# Antibody Fv design against a Xenorhabdus fimbrial operon regulator

This site posed a problem of mixed chemistry. Its helices and loops placed leucines, valines and a tryptophan among both acidic and basic side chains, so a binder had to cover nonpolar surface while accommodating charges of either sign. The target was a fimbrial operon regulator from Xenorhabdus, possibly a single domain of it, and the binder was an antibody Fv. All structures and binding outcomes described here were computed, and none was measured.

Target sequence: MNKNLSIAIGNRIRMRRRVLKLSMLSLSKSIGVSQPQLLRCEKGVRQISAAQLFRIAIVLDTPLEWFFTDCFLYFGDVAIPKKTIKNECMH

Starting Fv: VH: QVQLVQSGAEVKKPGSSVKVSCKASGGSLIDSGVSWVRQAPGQGLEWMGGINLLLDTTNYAQKFQGRVTITADESTSTAYMELSSLRSEDTAVYYCARKLPGTRALAFWGQGTLVTVSS VL: DIQMTQSPSSLSASVGDRVTITCRASQSVDIFLNWYQQKPGKAPKLLIYAANYLQSGVPSRFSGSGSGTDFTLTISSLQPEDFATYYCQQTIDTPSTFGQGTKVEIK

Co-folded model of the target and the binder:
């Protein structure tokens, strides 16, 4: 479940970073991770905390909601109980 | 609420310079950057340049390169745009504007400063 | 420089009409496209940012769509207060550039 969402978010980070011609070094420093960790985030192997994604959105001049655009492709594929929707928001 | 208050209208002679100020009341310029946009009478909007205080960068439209200088004084929350070698075609309303954080869109605008260049 | 071309240059419509204004970029601007409304004697007002995000306080009858080179501003049900000139702006590249404007007149 979260792997598809992480891939969708990571792809959007990579797309925006490349469009703005921002280096992985510059972005990784801004969010407090190494370049290999940022690469894993972009590939969806590593989850991104809400705080890190907020920082990414600011650095990339992109509305936070934009990074979730492709996540809705997977919403109907999985039954999500109301009690589990709040996961991963506070890291 | 953040407001941008610009200096008053000016009448200038060709060949002179004008310096328009833009003060952020109740807030700081540091998170938003400031852009300058002008509008000649009856015409559209023209982006002149901007300053990003977080990245410490300044960018100008090529048309104004060499004639425009954009600066900011963070201690007074004031940005400045100076346009030199004025011509009659520079007669316009000059706006300062602040971007919406996390975007490149200009959400907060000053009231505009009319600069008239006439002999 | 990236040229932004708006269509139409002006239009007249009745209250309640659906109004569509288009903006075409000479090269891709991705989603870095904004829409502004300007009334005579006033500063521009931000309506839409990043192609389709509605600015706070803007009525929901305004919407934006598109990406890349072709963009649309739609007013779903025109109101008397929507008499204004509308501008698109790209912000992907320096210099940032505006469309020439679209004047909307209410019949």
């Amino acid at each position: 479940m979260n792997k598809n969402l992480s891939i969708a978010i990571g792809n959007r980070i990579r797309m925006r970073r490349r469009v703005l011609k921002l280096s992985m070094l510059s972005l990784s420093k801004s969010i407090g991770v190494s370049q290999p960790q940022l690469l894993r985030c972009e590939k969806g192997v590593r989850q991104i905390s809400a705080a890190q994604l907020f920082r990414i959105a600011i650095v990339l001049d992109t509305p936070l909601e934009w990074f979730f655009t492709d996540c809705f492709l997977y919403f109907g594929d999985v039954a999500i109980p109301k009690k589990t929707i709040k996961n991963e928001c506070m890291h | 609420q953040v407001q941008l208050v610009q200096s008053g209208a000016e009448v200038k002679k060709p060949g002179s310079s004008v310096k328009v100020s833009c003060k952020a009341s109740g807030g700081s310029l540091i998170d938003s950057g400031v852009s300058w946009v002008r509008q000649a009478p009856g015409q559209g909007l023209e982006w002149m340049g901007g300053i990003n205080l977080l990245l410490d960068t300044t960018n100008y439209a090529q048309k104004f390169q060499g004639r425009v200088t954009i600066t900011a004084d963070e201690s007074t929350s004031t940005a400045y745009m100076e346009l030199s070698s004025l011509r009659s075609e520079d007669t316009a309303v000059y706006y300062c504007a602040r971007k919406l954080p996390g975007t490149r869109a200009l959400a907060f605008w000053g009231q505009g400063t009319l600069v008239t260049v006439s002999s | 420089d990236i040229q932004m071309t708006q269509s139409p240059s002006s239009l007249s419509a009745s209250v309640g009409d659906r109004v569509t204004i288009t903006c075409r970029a000479s090269q891709s601007v991705d989603i870095f496209l904004n829409w502004y409304q300007q009334k005579p004697g006033k500063a521009p007002k931000l309506l839409i940012y990043a192609a389709n995000y509605l600015q706070s306080g803007v009525p929901s009858r305004f919407s934006g769509s598109g990406s890349g080179t072709d963009f649309t501003l739609t007013i779903s049900s025109l109101q008397p207060e929507d008499f204004a000139t509308y501008y698109c702006q790209q912000t992907i590249d320096t210099p940032s550039t505006f469309g020439q404007g679209t004047k909307v007149e209410i019949k």

Binder residues carry H: for the heavy chain or L: for the light chain, and target residues have no prefix. Numbering is sequential along each chain and follows no antibody scheme. Each round edited the parent, meaning the best design up to that point, and was compared with it.

In the starting model, H:K99 and H:R104 formed salt bridges with D61, and H:G102 shared a backbone hydrogen bond with T62. CDR-L1 lay against R16, V19, L20 and W66, with L:D30 pairing with R16. L:Y49, L:A50 and L:Y53 gathered around P63, and L:I92 rested on V19.

Round 1. H:T103Y, H:R104Y and L:F32H together reduced predicted binding, and the parent stayed. In CDR-H3, H:T103 had grazed D61 and P63 while H:R104 paired with D61. In CDR-L1, L:F32 had covered R16 and L20. The variant could not be placed reliably on the target, so its contacts were unknown. Removing both a charge partner and a nonpolar ring may have hurt, but no single edit could be blamed.

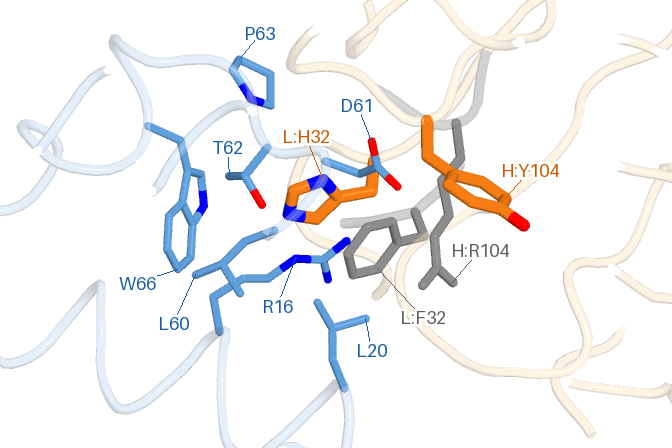
L:F32H and H:R104Y near R16, L20, D61 and W66, with old side chains gray, new ones orange and target residues blue. Dashes in these pictures mark polar contacts in a single prediction; a bond that most other predictions lack is treated as absent in the text.

Round 2. L:I92Y made the modelled interaction far stronger and was carried forward. The isoleucine in CDR-L3 had rested on V19; the tyrosine kept that contact and added a hydrogen bond from its backbone to R16. The pose shifted, bringing H:L55 onto L22 and V59 and H:K99 against D61. The L:D30 salt bridge to R16 was lost, as were the contacts of L:F32 with L20 and L:Y49 with P63. The benefit probably came from this reseating as well as from the ring itself.

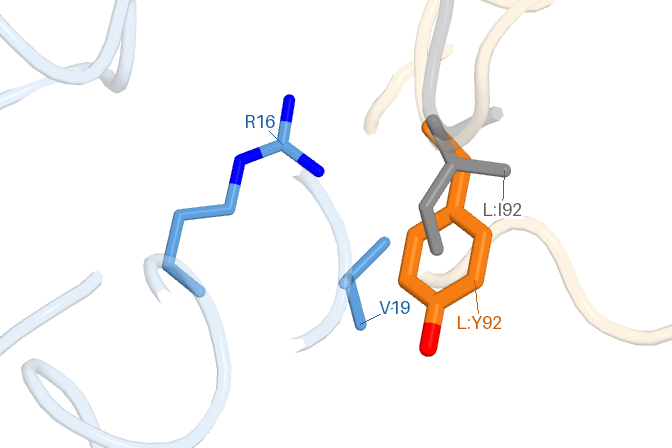
L:I92Y beside R16 and V19, with the old binder laid onto the new pose.

Round 3. With H:N52K, predicted affinity increased, and the variant became the parent. The asparagine in CDR-H2 had only skimmed V59 and D61, whereas the lysine lay against V59 and formed a salt bridge with D61. A long aliphatic stem with a positive tip plausibly suited this pairing of a valine and an acid.

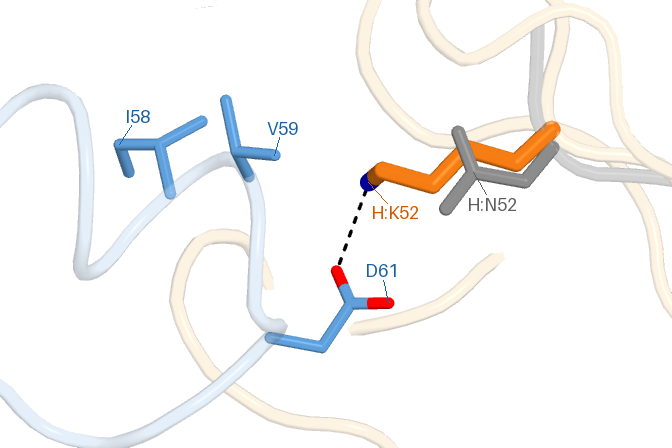
H:N52K with I58, V59 and D61.

Round 4. L:Y53K had a positive predicted effect and was kept. The tyrosine in CDR-L2 had leaned on E65 and hydrogen-bonded to it. Lysine preserved the packing and replaced the hydrogen bond with a salt bridge, suggesting that E65 was better served by a charged partner.

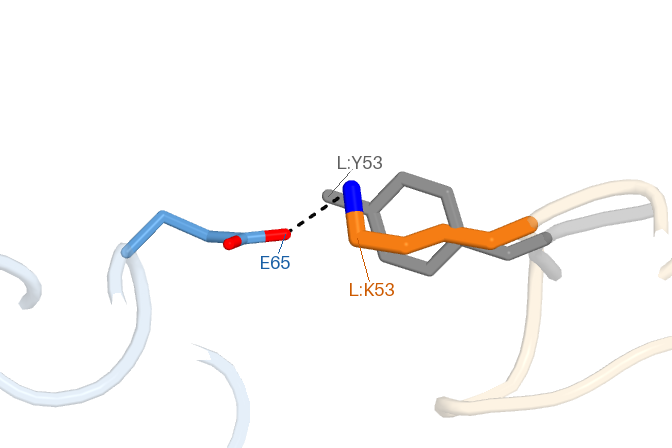
L:Y53K next to E65.

Round 5. L:N52S left predicted binding essentially unchanged and was not adopted. Neither side chain at this CDR-L2 position made a lasting contact with the target, which probably explained the indifference.

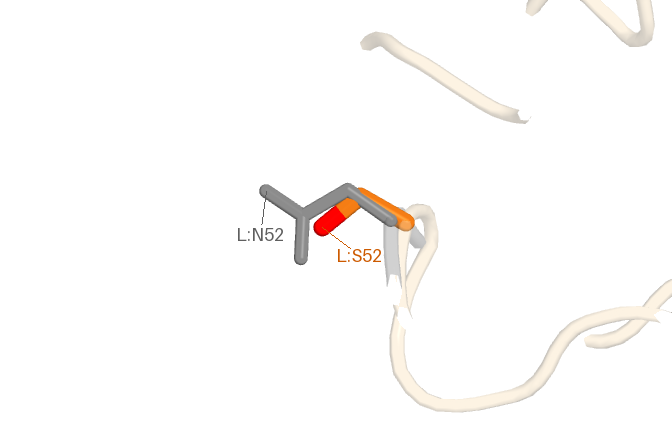
L:N52S, with no target residue close enough to be drawn.

Round 6. H:P101R, H:R104E and L:T91V weakened the modelled interaction and were dropped. H:101 only brushed I58 in either form, and L:91 kept its backbone hydrogen bond to R16. H:R104 had lain against D61, though near the positive R16. The glutamate gained a backbone hydrogen bond with D61 but set one negative charge beside another. H:K52 and L:K53 also lost packing on V59 and E65, respectively, while L:D93 gained some on V19. Repulsion from D61 was a plausible cause, although H:R104E was not tested alone.

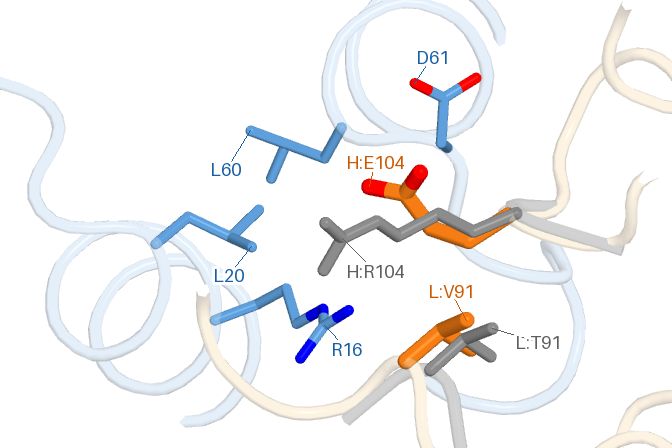
H:R104E and L:T91V among R16, L20, L60 and D61.

Round 7. H:T103S, L:D93N and L:P95I improved predicted binding, and all three entered the parent. The edited residues themselves did little at the interface: H:103 stayed at the fringe of D61 and T62, L:93 went from grazing V19 and K21 to grazing V19 and L20, and L:95 had no lasting contact in either form. However, the neighbouring L:T94 settled onto L20 and K21, while H:K52 lost its packing on V59. CDR-L3 may have changed shape, but the credit could not be divided among the edits.

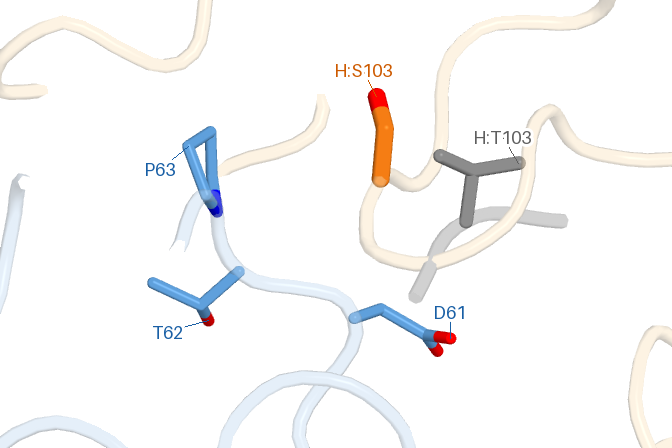
H:T103S alongside D61, T62 and P63.

Round 8. After L:F32P, predicted affinity decreased sharply, so the parent was retained. The phenylalanine had spanned R16, T62 and W66, whereas proline hardly reached R16 and W66. H:K99 lost its packing on D61, and a new contact between L:A50 and P63 did not compensate. Losing the broad ring was the likely cost, and proline may also have distorted CDR-L1.

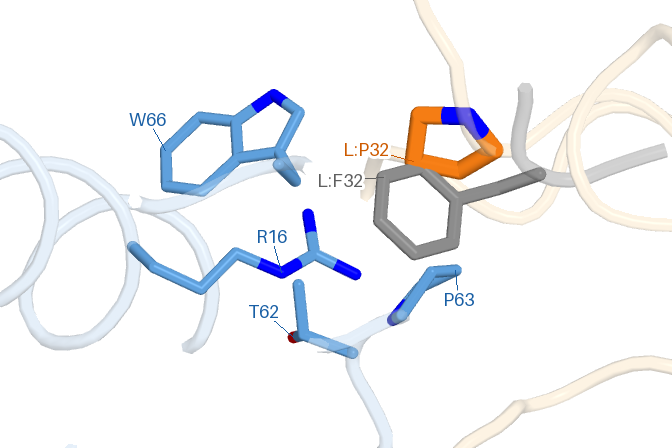
L:F32P with R16, T62, P63 and W66.

Round 9. The predicted effect of L:D30W was negative, and the edit was discarded. The aspartate in CDR-L1 had sat against W66 and hydrogen-bonded to it. The tryptophan lay on M15 instead, and this nonpolar contact apparently did not repay the loss of a specific polar one.

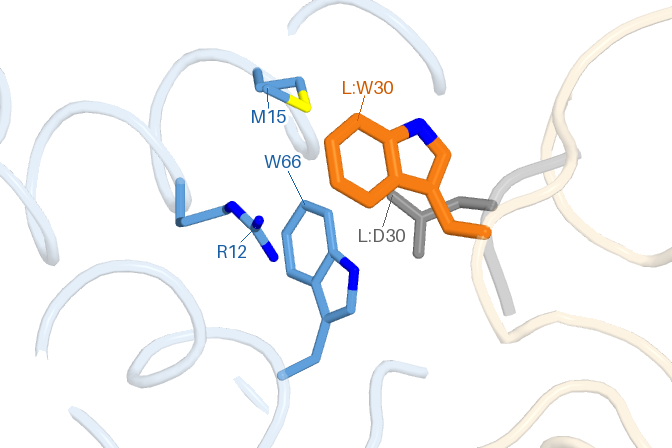
L:D30W near R12, M15 and W66.

Round 10. L:F32H, L:Y92E and L:N93D made the modelled interaction much weaker, and none was kept. L:E92 retained the backbone bond to R16 and the V19 contact while adding a salt bridge to R16. L:93, previously peripheral, paired with K21, and H:K52 regained packing on V59. Against that, L:H32 held R16 and W66 but lost T62, and H:R104 lost its salt bridge to D61. The new ion pairs may not have offset the replacement of two large aromatic rings or the cost of stripping water from the acids, although the individual effects were not separable.

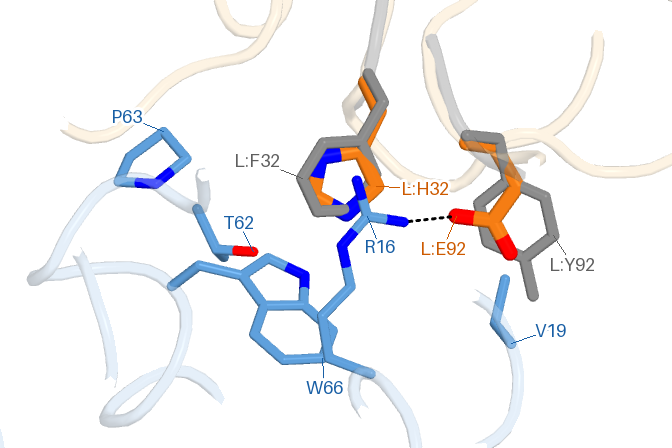
L:F32H and L:Y92E with R16, V19, T62, P63 and W66.

Round 11. H:T57V made no appreciable difference to predicted affinity, and the parent stood. Threonine and valine are similar in shape, and from this CDR-H2 position both only brushed L22.

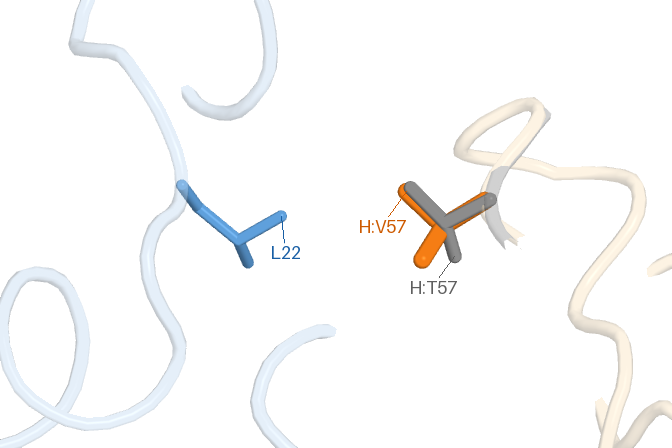
H:T57V beside L22.

Round 12. With H:K99H, predicted binding was about the same, and the lysine was retained. It had packed against D61 from CDR-H3 and formed a salt bridge, whereas histidine made no persistent contact. Meanwhile H:K52 gained packing on D61 and L:I31 on P63. These gains may have covered the loss, especially as D61 had other basic partners.

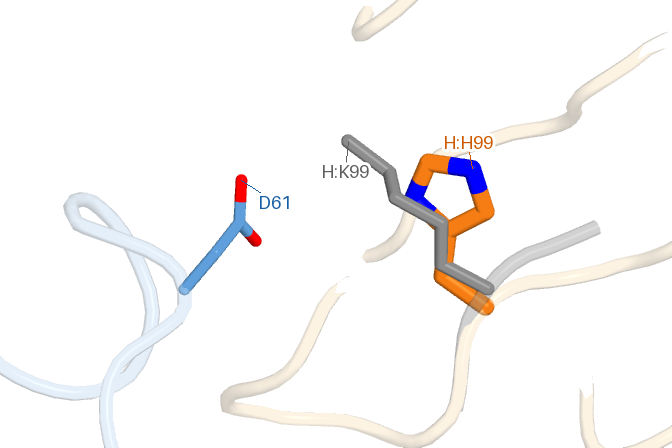
H:K99H next to D61.

Round 13. L:I31T had a neutral predicted effect and was not carried forward. The isoleucine in CDR-L1 had rested on W66, which the smaller threonine scarcely reached, and H:K52 regained packing on V59. Either the isoleucine contributed little or the two changes cancelled.

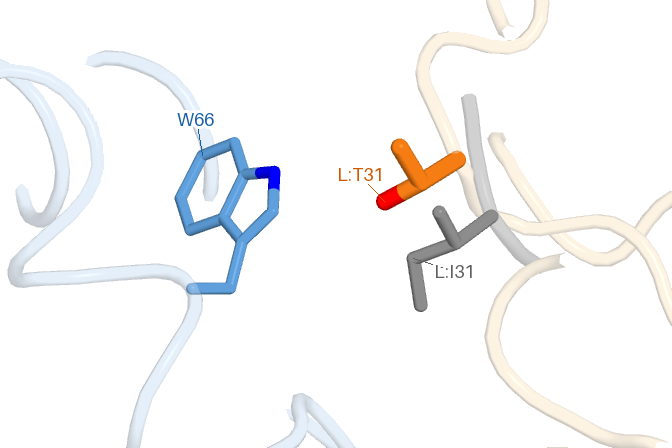
L:I31T beside W66.

Round 14. H:T57L, L:I31L and L:Y92N decreased predicted affinity and were set aside. H:L57 turned a glancing contact with L22 into packing, but L:L31 drew back from W66 and H:K99 lost packing on D61. L:N92 kept the backbone bond to R16 and added a side-chain hydrogen bond, yet gave up V19. As in round 10, an extra polar link to R16 accompanied a poorer prediction. This hinted that the tyrosine ring mattered, though other edits clouded both comparisons.

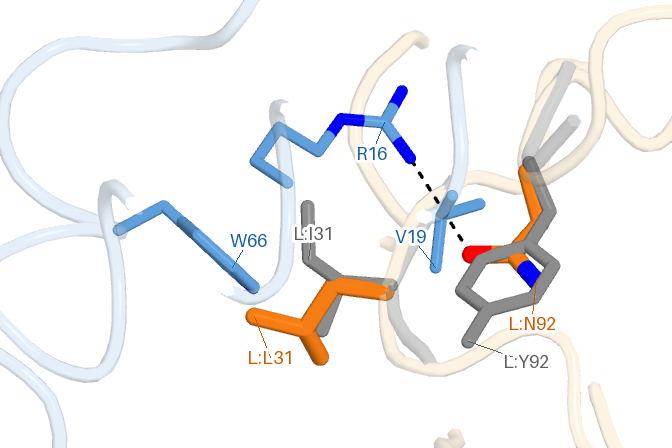
L:Y92N and L:I31L with R16, V19 and W66.

Round 15. H:L55I left the modelled interaction about as strong as before, so the leucine stayed. It had reached both L22 and V59 from CDR-H2, while isoleucine held only L22. H:K52 took over packing on D61 from H:K99. The position seemed to tolerate either branched nonpolar side chain.

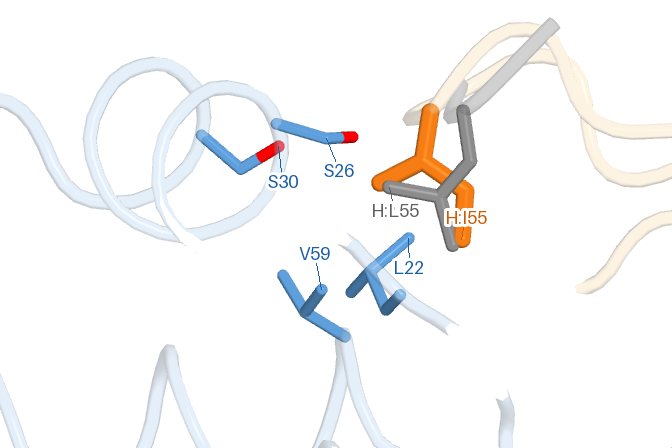
H:L55I among L22, S26, S30 and V59.

The best design was the one from round 7, whose predicted binding was greatly improved over the start and whose interface was modelled with confidence. It carried H:N52K, H:T103S, L:Y53K, L:I92Y, L:D93N and L:P95I.

Final Fv: VH: QVQLVQSGAEVKKPGSSVKVSCKASGGSLIDSGVSWVRQAPGQGLEWMGGIKLLLDTTNYAQKFQGRVTITADESTSTAYMELSSLRSEDTAVYYCARKLPGSRALAFWGQGTLVTVSS VL: DIQMTQSPSSLSASVGDRVTITCRASQSVDIFLNWYQQKPGKAPKLLIYAANKLQSGVPSRFSGSGSGTDFTLTISSLQPEDFATYYCQQTYNTISTFGQGTKVEIK

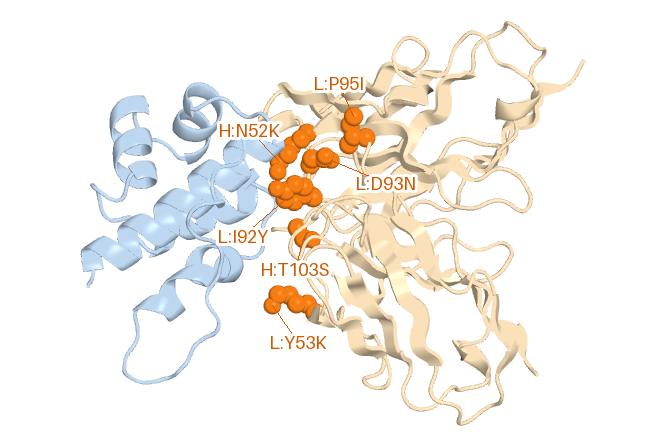
The whole final complex, with the target pale blue, the binder pale orange and side chains that differ from the start as orange spheres.

The predictions favored positive side chains opposite the target's acids: lysine at L:53 for E65, and lysine at H:52 for D61, alongside H:R104 and the more replaceable H:K99. Around R16 they favored aromatic rings, with tyrosine at L:92 on V19 and phenylalanine at L:32 across R16, T62 and W66. Aspartate at L:30 suited W66, a branched nonpolar residue at H:55 suited L22, and L:T94 covered L20 and K21. Backbone hydrogen bonds from H:G102 to T62, and from L:T91 and L:Y92 to R16, supported these contacts. The clearest things to avoid were proline at L:32 and tryptophan at L:30. On the weaker evidence of combined edits, the predictions also disfavored an acid or tyrosine at H:104, histidine at L:32, and trading the L:92 ring for a smaller polar partner for R16.